Mutations in a minibinder against a bacterial Zn-ribbon domain-containing OB-fold protein

Target sequence: MTTTEAVRPLLPVIEPNDGHPYVAGSRCKACGHTYVGTRDVCAKCTARDAMEHVQLAETGKVWAWTVVHRSFPGVATPFVDVIVDLDDGAHIKGTLVDVEPDAVTPDMPVRMVFREVIPAGADKPYLTYLFVPAQGAAA

Starting binder sequence: GLKGADKPIRVVFLKTGEEIYITALELVEEIEELMEENPDKFDFLYSKKNRNKAVQDFFGAIVYFQEKNGVELDTEDQKNLLEVFRQLHQ

Co-folded model of the target and the binder:
């Protein structure tokens, strides 16, 4: 067993941060738009050399969703894919859990949770993020 | 006009790392053609006659497009494709 693999993030954008994980993002200092992951050029305003590292917001609203009924062998279905408008303005894809697929609505408030999962075809857990319904939905 | 329709979408081929750029409108049209060519893969498209379901199905088609072609689109671009799709069919 090696301690360097204890963090085992599923995706490169997940920073283990010594047990306090977050999703890495980039904010354009020229226009303020925020993105998942690293990038060199702002997709909104085309500024170069203006991107700064940020930790993404962990709450937001469902912008779009789809119910996936067929996937790769070994992947449990159905599951709900979402695009979430995070509160800092970033848009992130993820899986929405702890909700009936038929209960998903536009602008449904959600929050990010970090969980260990065993991907299809794997025999050990990896750290990923998921979304769950948030409390305090807009009235 | 169609907001975002002329915005370039960066398509990254995962196997080679090669990148191409195509407008959002052109890519929406490509994905709609893909949906039409694969009725067994998009049977959820068959079943519904409402705008929310159409958007859900198109999002599913964006996911399928990436898997089928071995390409990656970032989330901002996927959102833009969905926005263009909504405008075309609203």
């Amino acid at each position: 067993m090696t301690t360097t693999e204890a963090v085992r993030p599923l995706l490169p954008v997940i920073e283990p941060n010594d047990g306090h994980p977050y999703v890495a993002g980039s904010r354009c200092k020229a226009c303020g738009h925020t993105y998942v992951g690293t990038r060199d050029v702002c997709a909104k305003c085309t500024a170069r050399d203006a991107m700064e590292h940020v930790q993404l917001a962990e709450t937001g609203k469902v912008w779009a969703w789809t119910v996936v009924h067929r996937s790769f062998p070994g992947v449990a279905t159905p599951f709900v894919d979402v695009i979430v408008d995070l509160d800092d303005g970033a848009h992130i894809k993820g899986t929405l859990v702890d909700v009936e697929p038929d209960a998903v609505t536009p602008d449904m408030p959600v929050r990010m949770v970090f969980r260990e999962v065993i991907p299809a075809g794997a025999d050990k857990p990896y750290l990923t993020y998921l979304f769950v319904p948030a409390q305090g939905a807009a009235a | 006009g169609l907001k975002g329709a002329d915005k370039p979408i960066r398509v990254v081929f995962l196997k080679t790392g090669e990148e191409i750029y195509i407008t959002a409108l052109e890519l929406v049209e490509e994905i709609e053609e893909l949906m039409e060519e694969n009725p067994d893969k998009f049977d959820f498209l068959y079943s519904k006659k409402n705008r929310n379901k159409a958007v859900q199905d198109f999002f599913g088609a964006i996911v399928y497009f990436q898997e089928k072609n071995g390409v990656e689109l970032d989330t901002e671009d996927q959102k833009n494709l969905l926005e263009v799709f909504r405008q075309l069919h609203q």

The target was a bacterial Zn-ribbon domain-containing OB-fold protein. Its site lay mainly on β-strands, where Trp63, Ala64, Trp65 and Ile83 offered a nonpolar surface alongside the more polar Thr66, Asp81, His91 and Lys93. The 90-residue binder met this surface with helices 3 and 4. All structures and binding outcomes described here were computed, not measured. Each candidate was made from and compared with the working design, the best binder up to that point.

The first candidate carried K79L, replacing a helix 4 lysine that lay against target Trp63 and His91. Introducing it lowered the predicted affinity, and the binder could not be placed on the target with confidence. The site may have favored lysine's charge or reach over a shorter, nonpolar side chain.

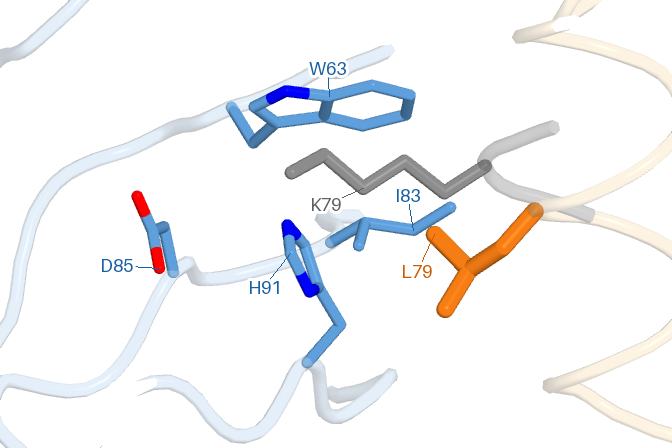
Binder mutation K79L, with the old side chain in gray, the new one in orange, and target Trp63, Ile83, Asp85 and His91 in blue. Only one of the repeated predictions is pictured each time, with dashes for its possible hydrogen bonds; the text goes by what most predictions agree on, which may be fewer bonds.

T75E changed a helix 4 threonine nestled among target Ile83, His91 and Ile92. With this mutation, modelled binding weakened. No reliable arrangement of the complex emerged, but a long, charged glutamate plausibly fitted poorly in a partly nonpolar spot that had accommodated threonine.

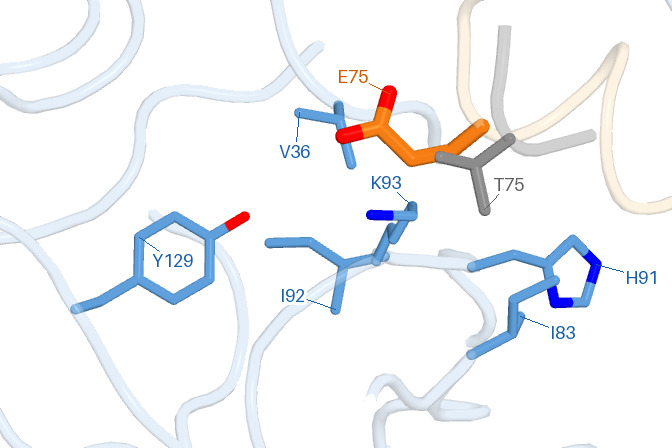
T75E beside target Ile83, His91, Ile92 and Lys93.

F59G+D74P altered binder Phe59 in helix 3, which spread across target Ala64 to Thr66, Asp81 to Ile83, and Lys93, and binder Asp74, a loop residue without a lasting contact. The complex was predicted to form far less readily, and its geometry was uncertain. Losing the ring was a likely cause, although glycine can also destabilize a helix and proline could have distorted the loop.

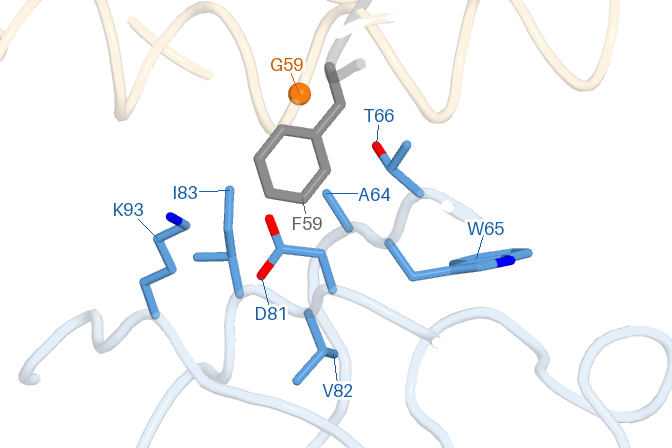
F59G beside target Ala64, Trp65, Thr66 and Ile83.

Q56N shortened a helix 3 glutamine that rested on target Trp65 and made a backbone hydrogen bond to target Thr66. Under this mutation, the computed interface became weaker. Without a dependable model of the complex, asparagine's shorter reach was only a tentative explanation.

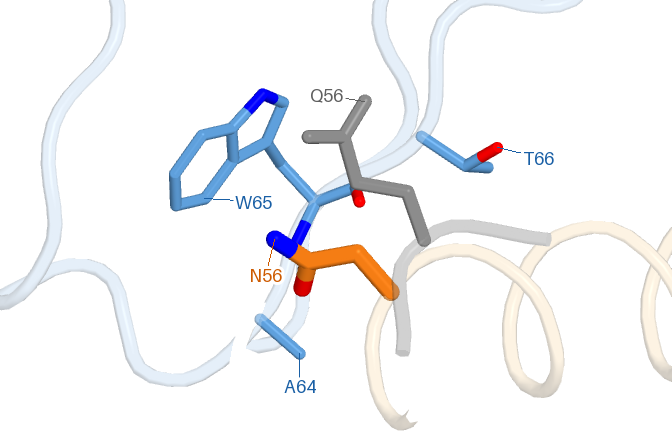
Q56N beside target Ala64, Trp65 and Thr66.

D40W+K41Y placed aromatic rings at two binder loop positions that had no consistent contact with the target. Predicted affinity probably stayed level, and the starting sequence remained the working design. Binder Tyr41 leaned on target Arg70 and binder Trp40 grazed it, but these peripheral contacts apparently added little.

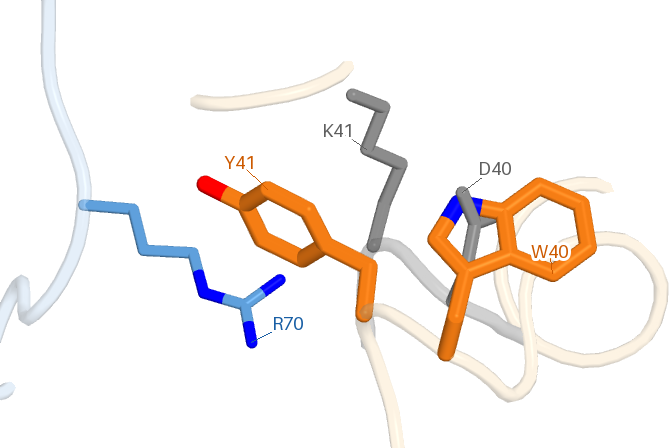
D40W+K41Y beside target Arg70.

L82I exchanged a helix 4 leucine lying against target Trp63 for its isomer. Computed binding strength seemed higher than for the working design, and L82I was carried forward. Isoleucine kept the tryptophan contact, while binder Thr75 reached target Lys93 and binder Glu76 stopped packing against target His91. Branching closer to the backbone may have seated the helix more favorably.

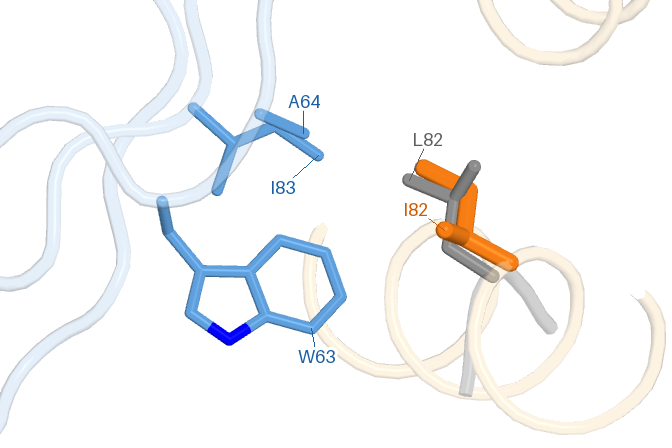
L82I beside target Trp63, Ala64 and Ile83.

D40Q removed the charge from a binder loop residue with no regular partner on the target. Introducing it left the predicted affinity about the same, and it was not retained. Glutamine found no partner either, consistent with a position that contributed little to the interface.

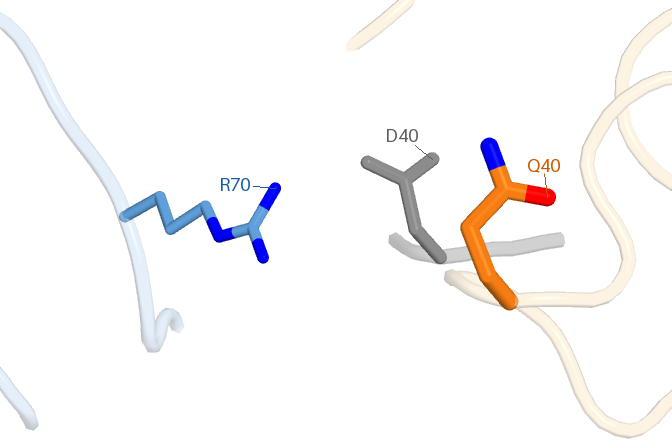
D40Q shown with target Arg70.

F59E put a carboxylate in place of the helix 3 ring that covered the target strands around Trp65 and Ile83. With it, predicted binding weakened greatly, and no trustworthy placement of the binder was found. Burying a charge on this largely nonpolar patch, close to the like charge of target Asp81, was probably costly.

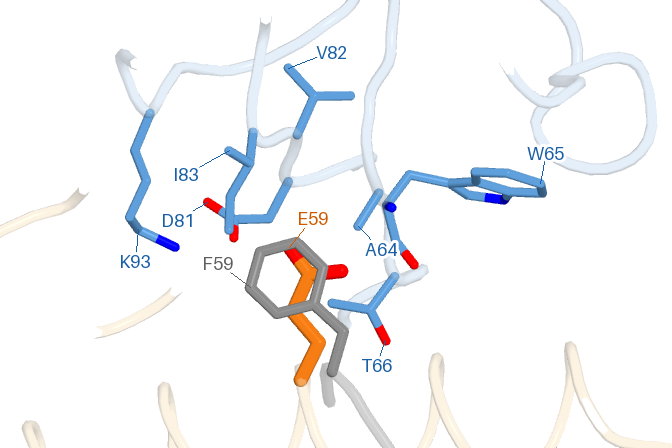
F59E beside target Trp65, Asp81, Ile83 and Lys93.

Q56N was tried again with L82I present, where binder Gln56 touched both target Trp65 and Thr66. The complex was expected to form less readily. Asparagine kept the Trp65 contact and the backbone hydrogen bond but no longer packed against Thr66. Among other shifts, binder Thr75 lost target Lys93. The extra methylene of glutamine seemed to help it span this strand.

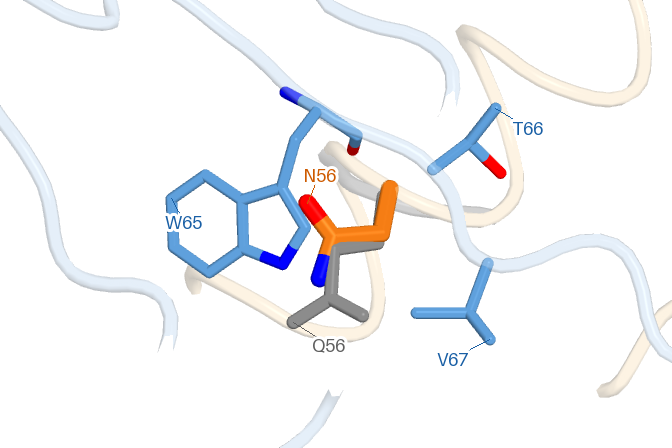
Q56N beside target Trp65, Thr66 and Val67.

N52Q+E83L changed binder Asn52 in helix 3, which touched target Trp65, and binder Glu83 in helix 4, which touched target Trp63. Under this pair, the modelled interface became stronger, and both mutations entered the working design. Each new residue kept its tryptophan partner, although binder Thr75 lost contact with target Lys93. Leucine may have suited the indole ring better than glutamate, and glutamine offered more reach, but their effects were not separated.

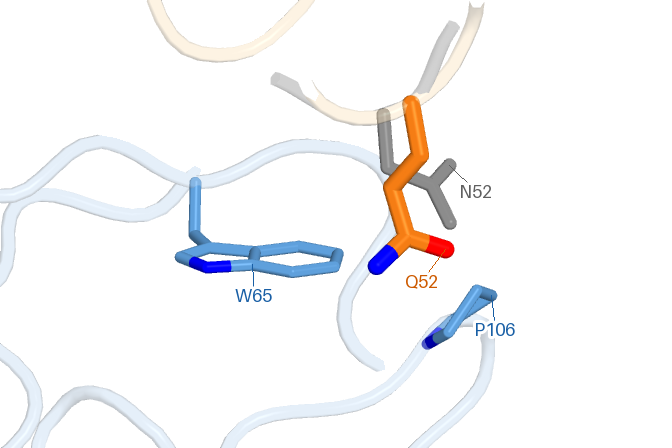
N52Q beside target Trp65 and Pro106.

F59N+E67H replaced two helix 3 residues, the phenylalanine lying across the target strands and a glutamate that touched Phe72 in a target loop. This variant's predicted affinity probably sank below that of the working design. Binder His67 still met Phe72. Binder Asn59 hydrogen-bonded to the backbone of target Trp65 and touched Thr66, but gave up the ring's other contacts. The new bond may not have repaid the lost nonpolar packing, though E67H could also have contributed.

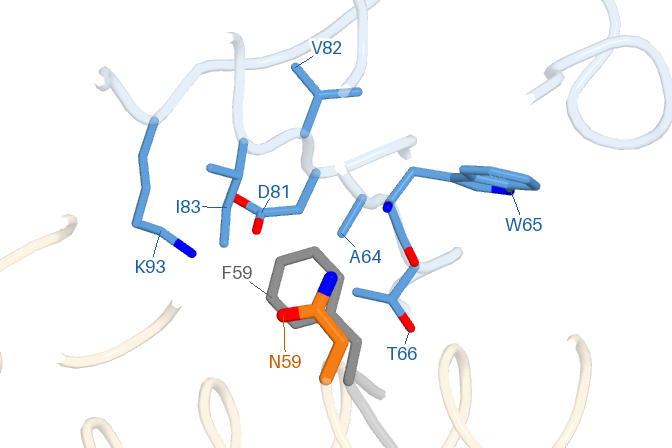
F59N beside target Ala64, Trp65, Thr66 and Ile83.

V63N changed a helix 3 valine that only brushed target Thr66, Asp81 and Lys93. Modelled binding strength seemed higher than for the working design, and the mutation was kept. Asparagine formed hydrogen bonds with Asp81 and Lys93, and binder Gln78 gained one to the same lysine. An amide can both donate and accept hydrogen bonds, which probably suited this oppositely charged pair better than valine's methyl groups.

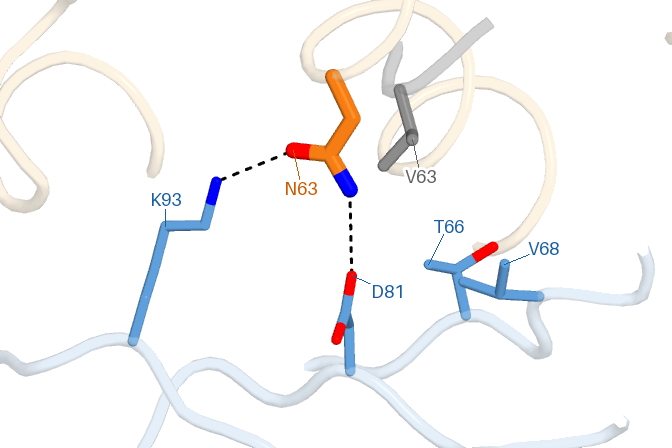
V63N beside target Thr66, Val68, Asp81 and Lys93.

I82L restored the original leucine where the binder's isoleucine rested on target Trp63. Introducing it lowered the computed affinity. Leucine touched the same tryptophan, so the contacts did not explain the difference, but the preference for isoleucine had now appeared in both directions.

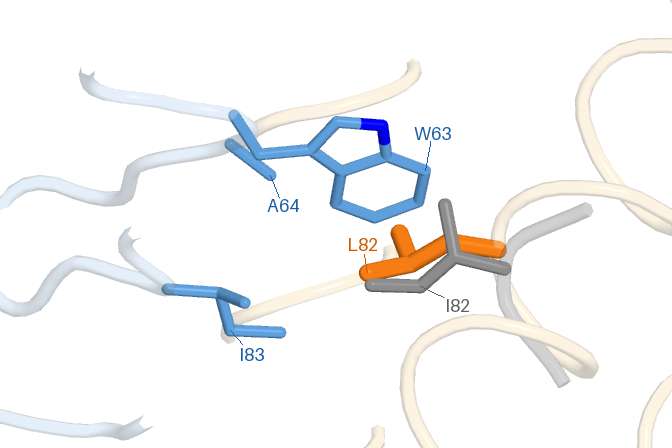
I82L beside target Trp63, Ala64 and Ile83.

Q56Y substituted an aromatic ring for the helix 3 glutamine that engaged target Trp65 and Thr66. With it, predicted binding weakened sharply. Tyrosine preserved the Trp65 contact and the backbone hydrogen bond, but binder Gln52 lost its hold on that tryptophan. The bulky ring may have crowded its neighbor one helical turn away, although this hardly accounted for so large a drop.

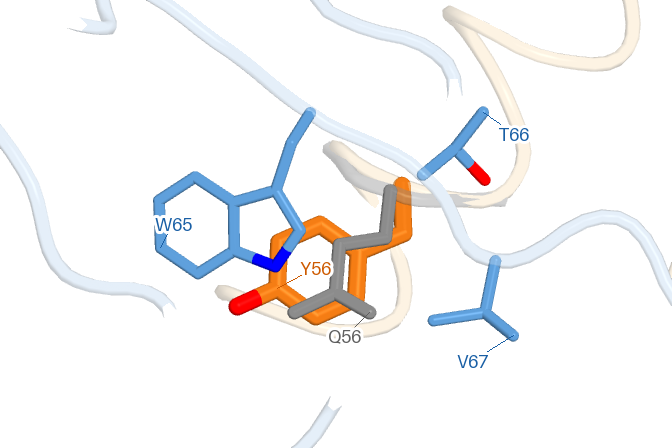
Q56Y beside target Trp65, Thr66 and Val67.

F59L+E76D reduced two binder side chains: Phe59, spread over the patch around target Trp65 and Ile83, and Glu76 in helix 4, which lay against target His91. The complex was predicted to form more readily, and both mutations were carried forward. Leu59 kept target Ala64, Trp65, Thr66 and Ile83 while releasing Asp81, Val82 and Lys93. Asp76 gained hydrogen bonds to target His33 and His91. Leucine may have preserved the essential nonpolar packing while aspartate positioned its carboxylate better, but neither was tested alone.

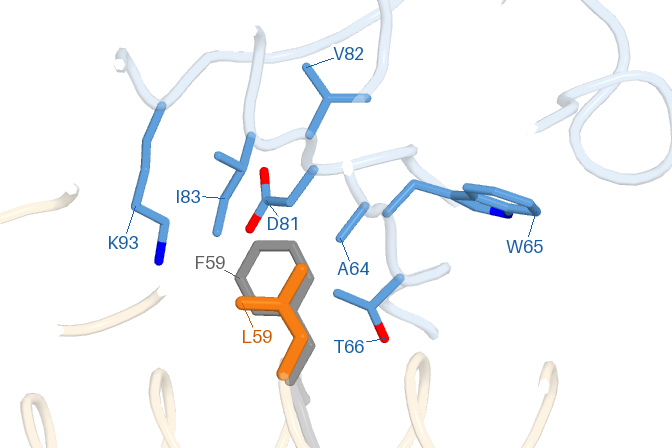
F59L beside target Ala64, Trp65, Thr66 and Ile83.

K41L removed a binder loop charge that sat near the similarly positive target Arg70. Under this mutation, the computed interface became neither clearly stronger nor weaker, and lysine was retained. Leucine made only glancing contact with the arginine. Any repulsion it relieved was probably small, perhaps because water screened the charges.

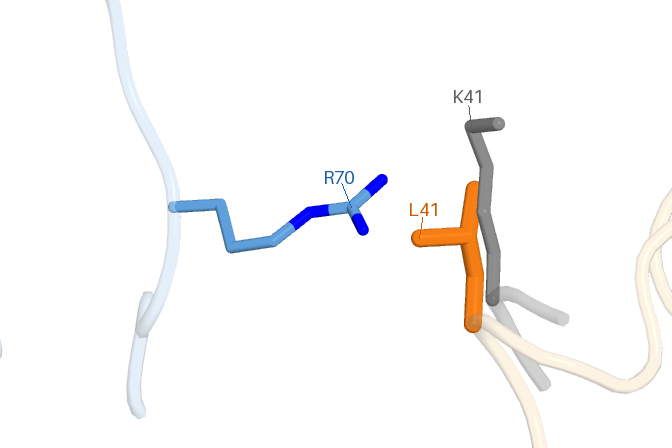
K41L beside target Arg70.

Q52K+I82V altered the binder glutamine on target Trp65 and the binder isoleucine on target Trp63. The variant's modelled affinity probably fell below that of the working design. Lys52 held no stable contact, whereas Val82 still met its tryptophan with a smaller side chain. Poorer coverage of either ring could have been responsible.

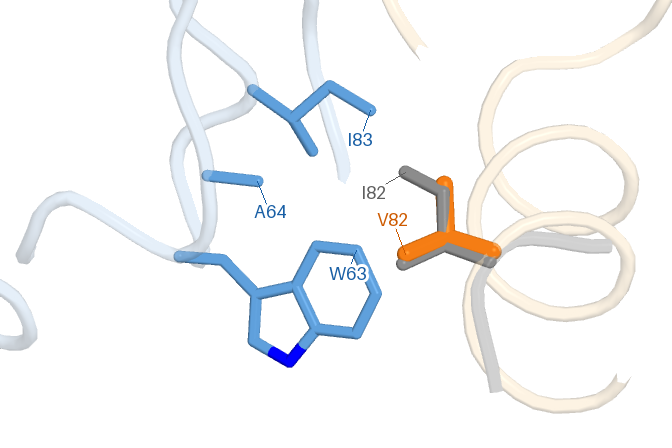
I82V beside target Trp63, Ala64 and Ile83.

Q78E+K79L changed adjacent helix 4 residues. Binder Gln78 hydrogen-bonded to target Lys93, while binder Lys79 lay along target Trp63, Ile83 and His91, with a hydrogen bond to that histidine and a salt bridge to target Asp85. Predicted binding strength seemed lower than for the working design. Glu78 formed a salt bridge with Lys93, and Leu79 kept the packing but lost both polar links. Binder Asn63 also lost its bond to target Asp81, and packing thinned at binder Thr75 and Asp76. The earlier result for K79L alone suggested that losing the lysine contributed, leaving the effect of Q78E unresolved.

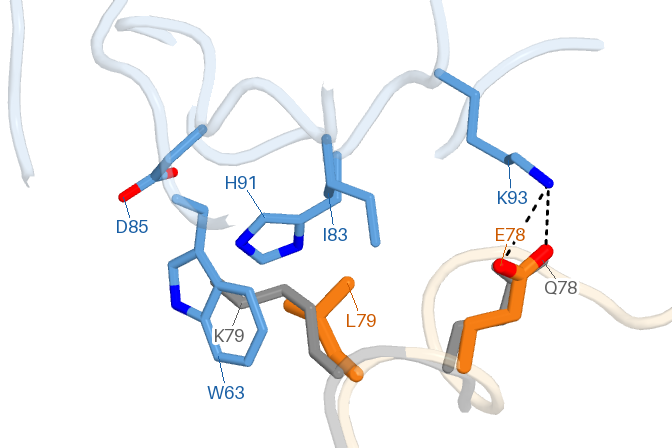
Q78E+K79L beside target Trp63, Ile83, Asp85, His91 and Lys93.

I82V alone trimmed a carbon from the helix 4 isoleucine against target Trp63. Introducing it lowered the expected affinity, although valine still touched the ring. Since valine shares isoleucine's β-branching and leucine its size, the position appeared to favor having both.

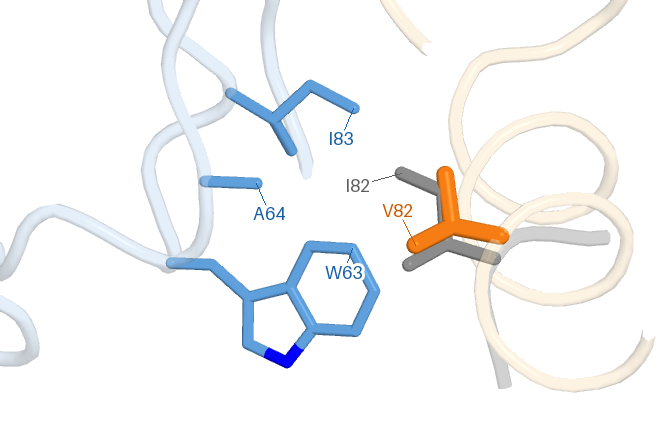
I82V shown with target Trp63, Ala64 and Ile83.

The best design overall was the one reached with F59L+E76D, which differed from the start by N52Q+F59L+V63N+E76D+L82I+E83L. It was predicted to bind far better than the starting binder, and its interface was modelled with confidence.

Final binder sequence: GLKGADKPIRVVFLKTGEEIYITALELVEEIEELMEENPDKFDFLYSKKNRQKAVQDFLGAINYFQEKNGVELDTDDQKNLILVFRQLHQ

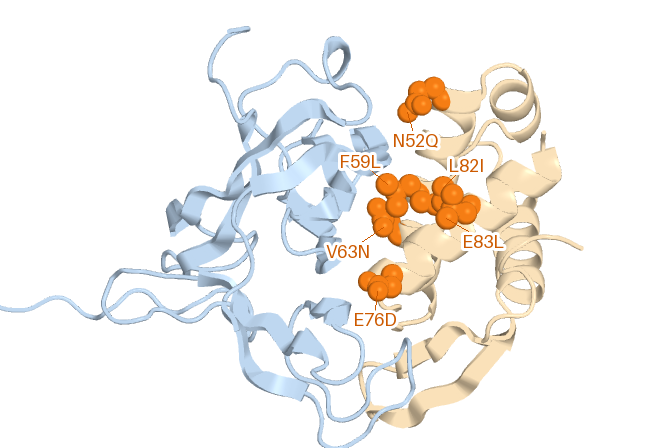
The whole final complex, with the target in pale blue, the binder in pale orange, and side chains that differ from the start as orange spheres.

Taken together, the predictions favored a binder that covered the target's nonpolar strand surface with closely fitting side chains from helices 3 and 4. Binder position 59 called for a substantial hydrophobic residue, leucine or phenylalanine. Target Trp63 was best met by isoleucine at binder position 82, and target Trp65 by glutamine at position 56. Binder Leu83 and Gln52, favored as a pair, lay against the same two rings.

Around that patch, the predictions favored matched polar partners: binder Asn63 for target Asp81 and Lys93, and binder Lys79 for target Asp85 and His91. The best design also placed its compact Thr75 against target Ile83 and His91, its Asp76 against target His33 and His91, and its Gln78 against target Lys93. The predictions disfavored glutamate at binder positions 59 and 75, asparagine or tyrosine at 56, leucine at 79, and leucine or valine at 82, as well as the pairs that put glycine or asparagine at 59. Mutations at binder loop positions 40 and 41, near target Arg70, made little predicted difference.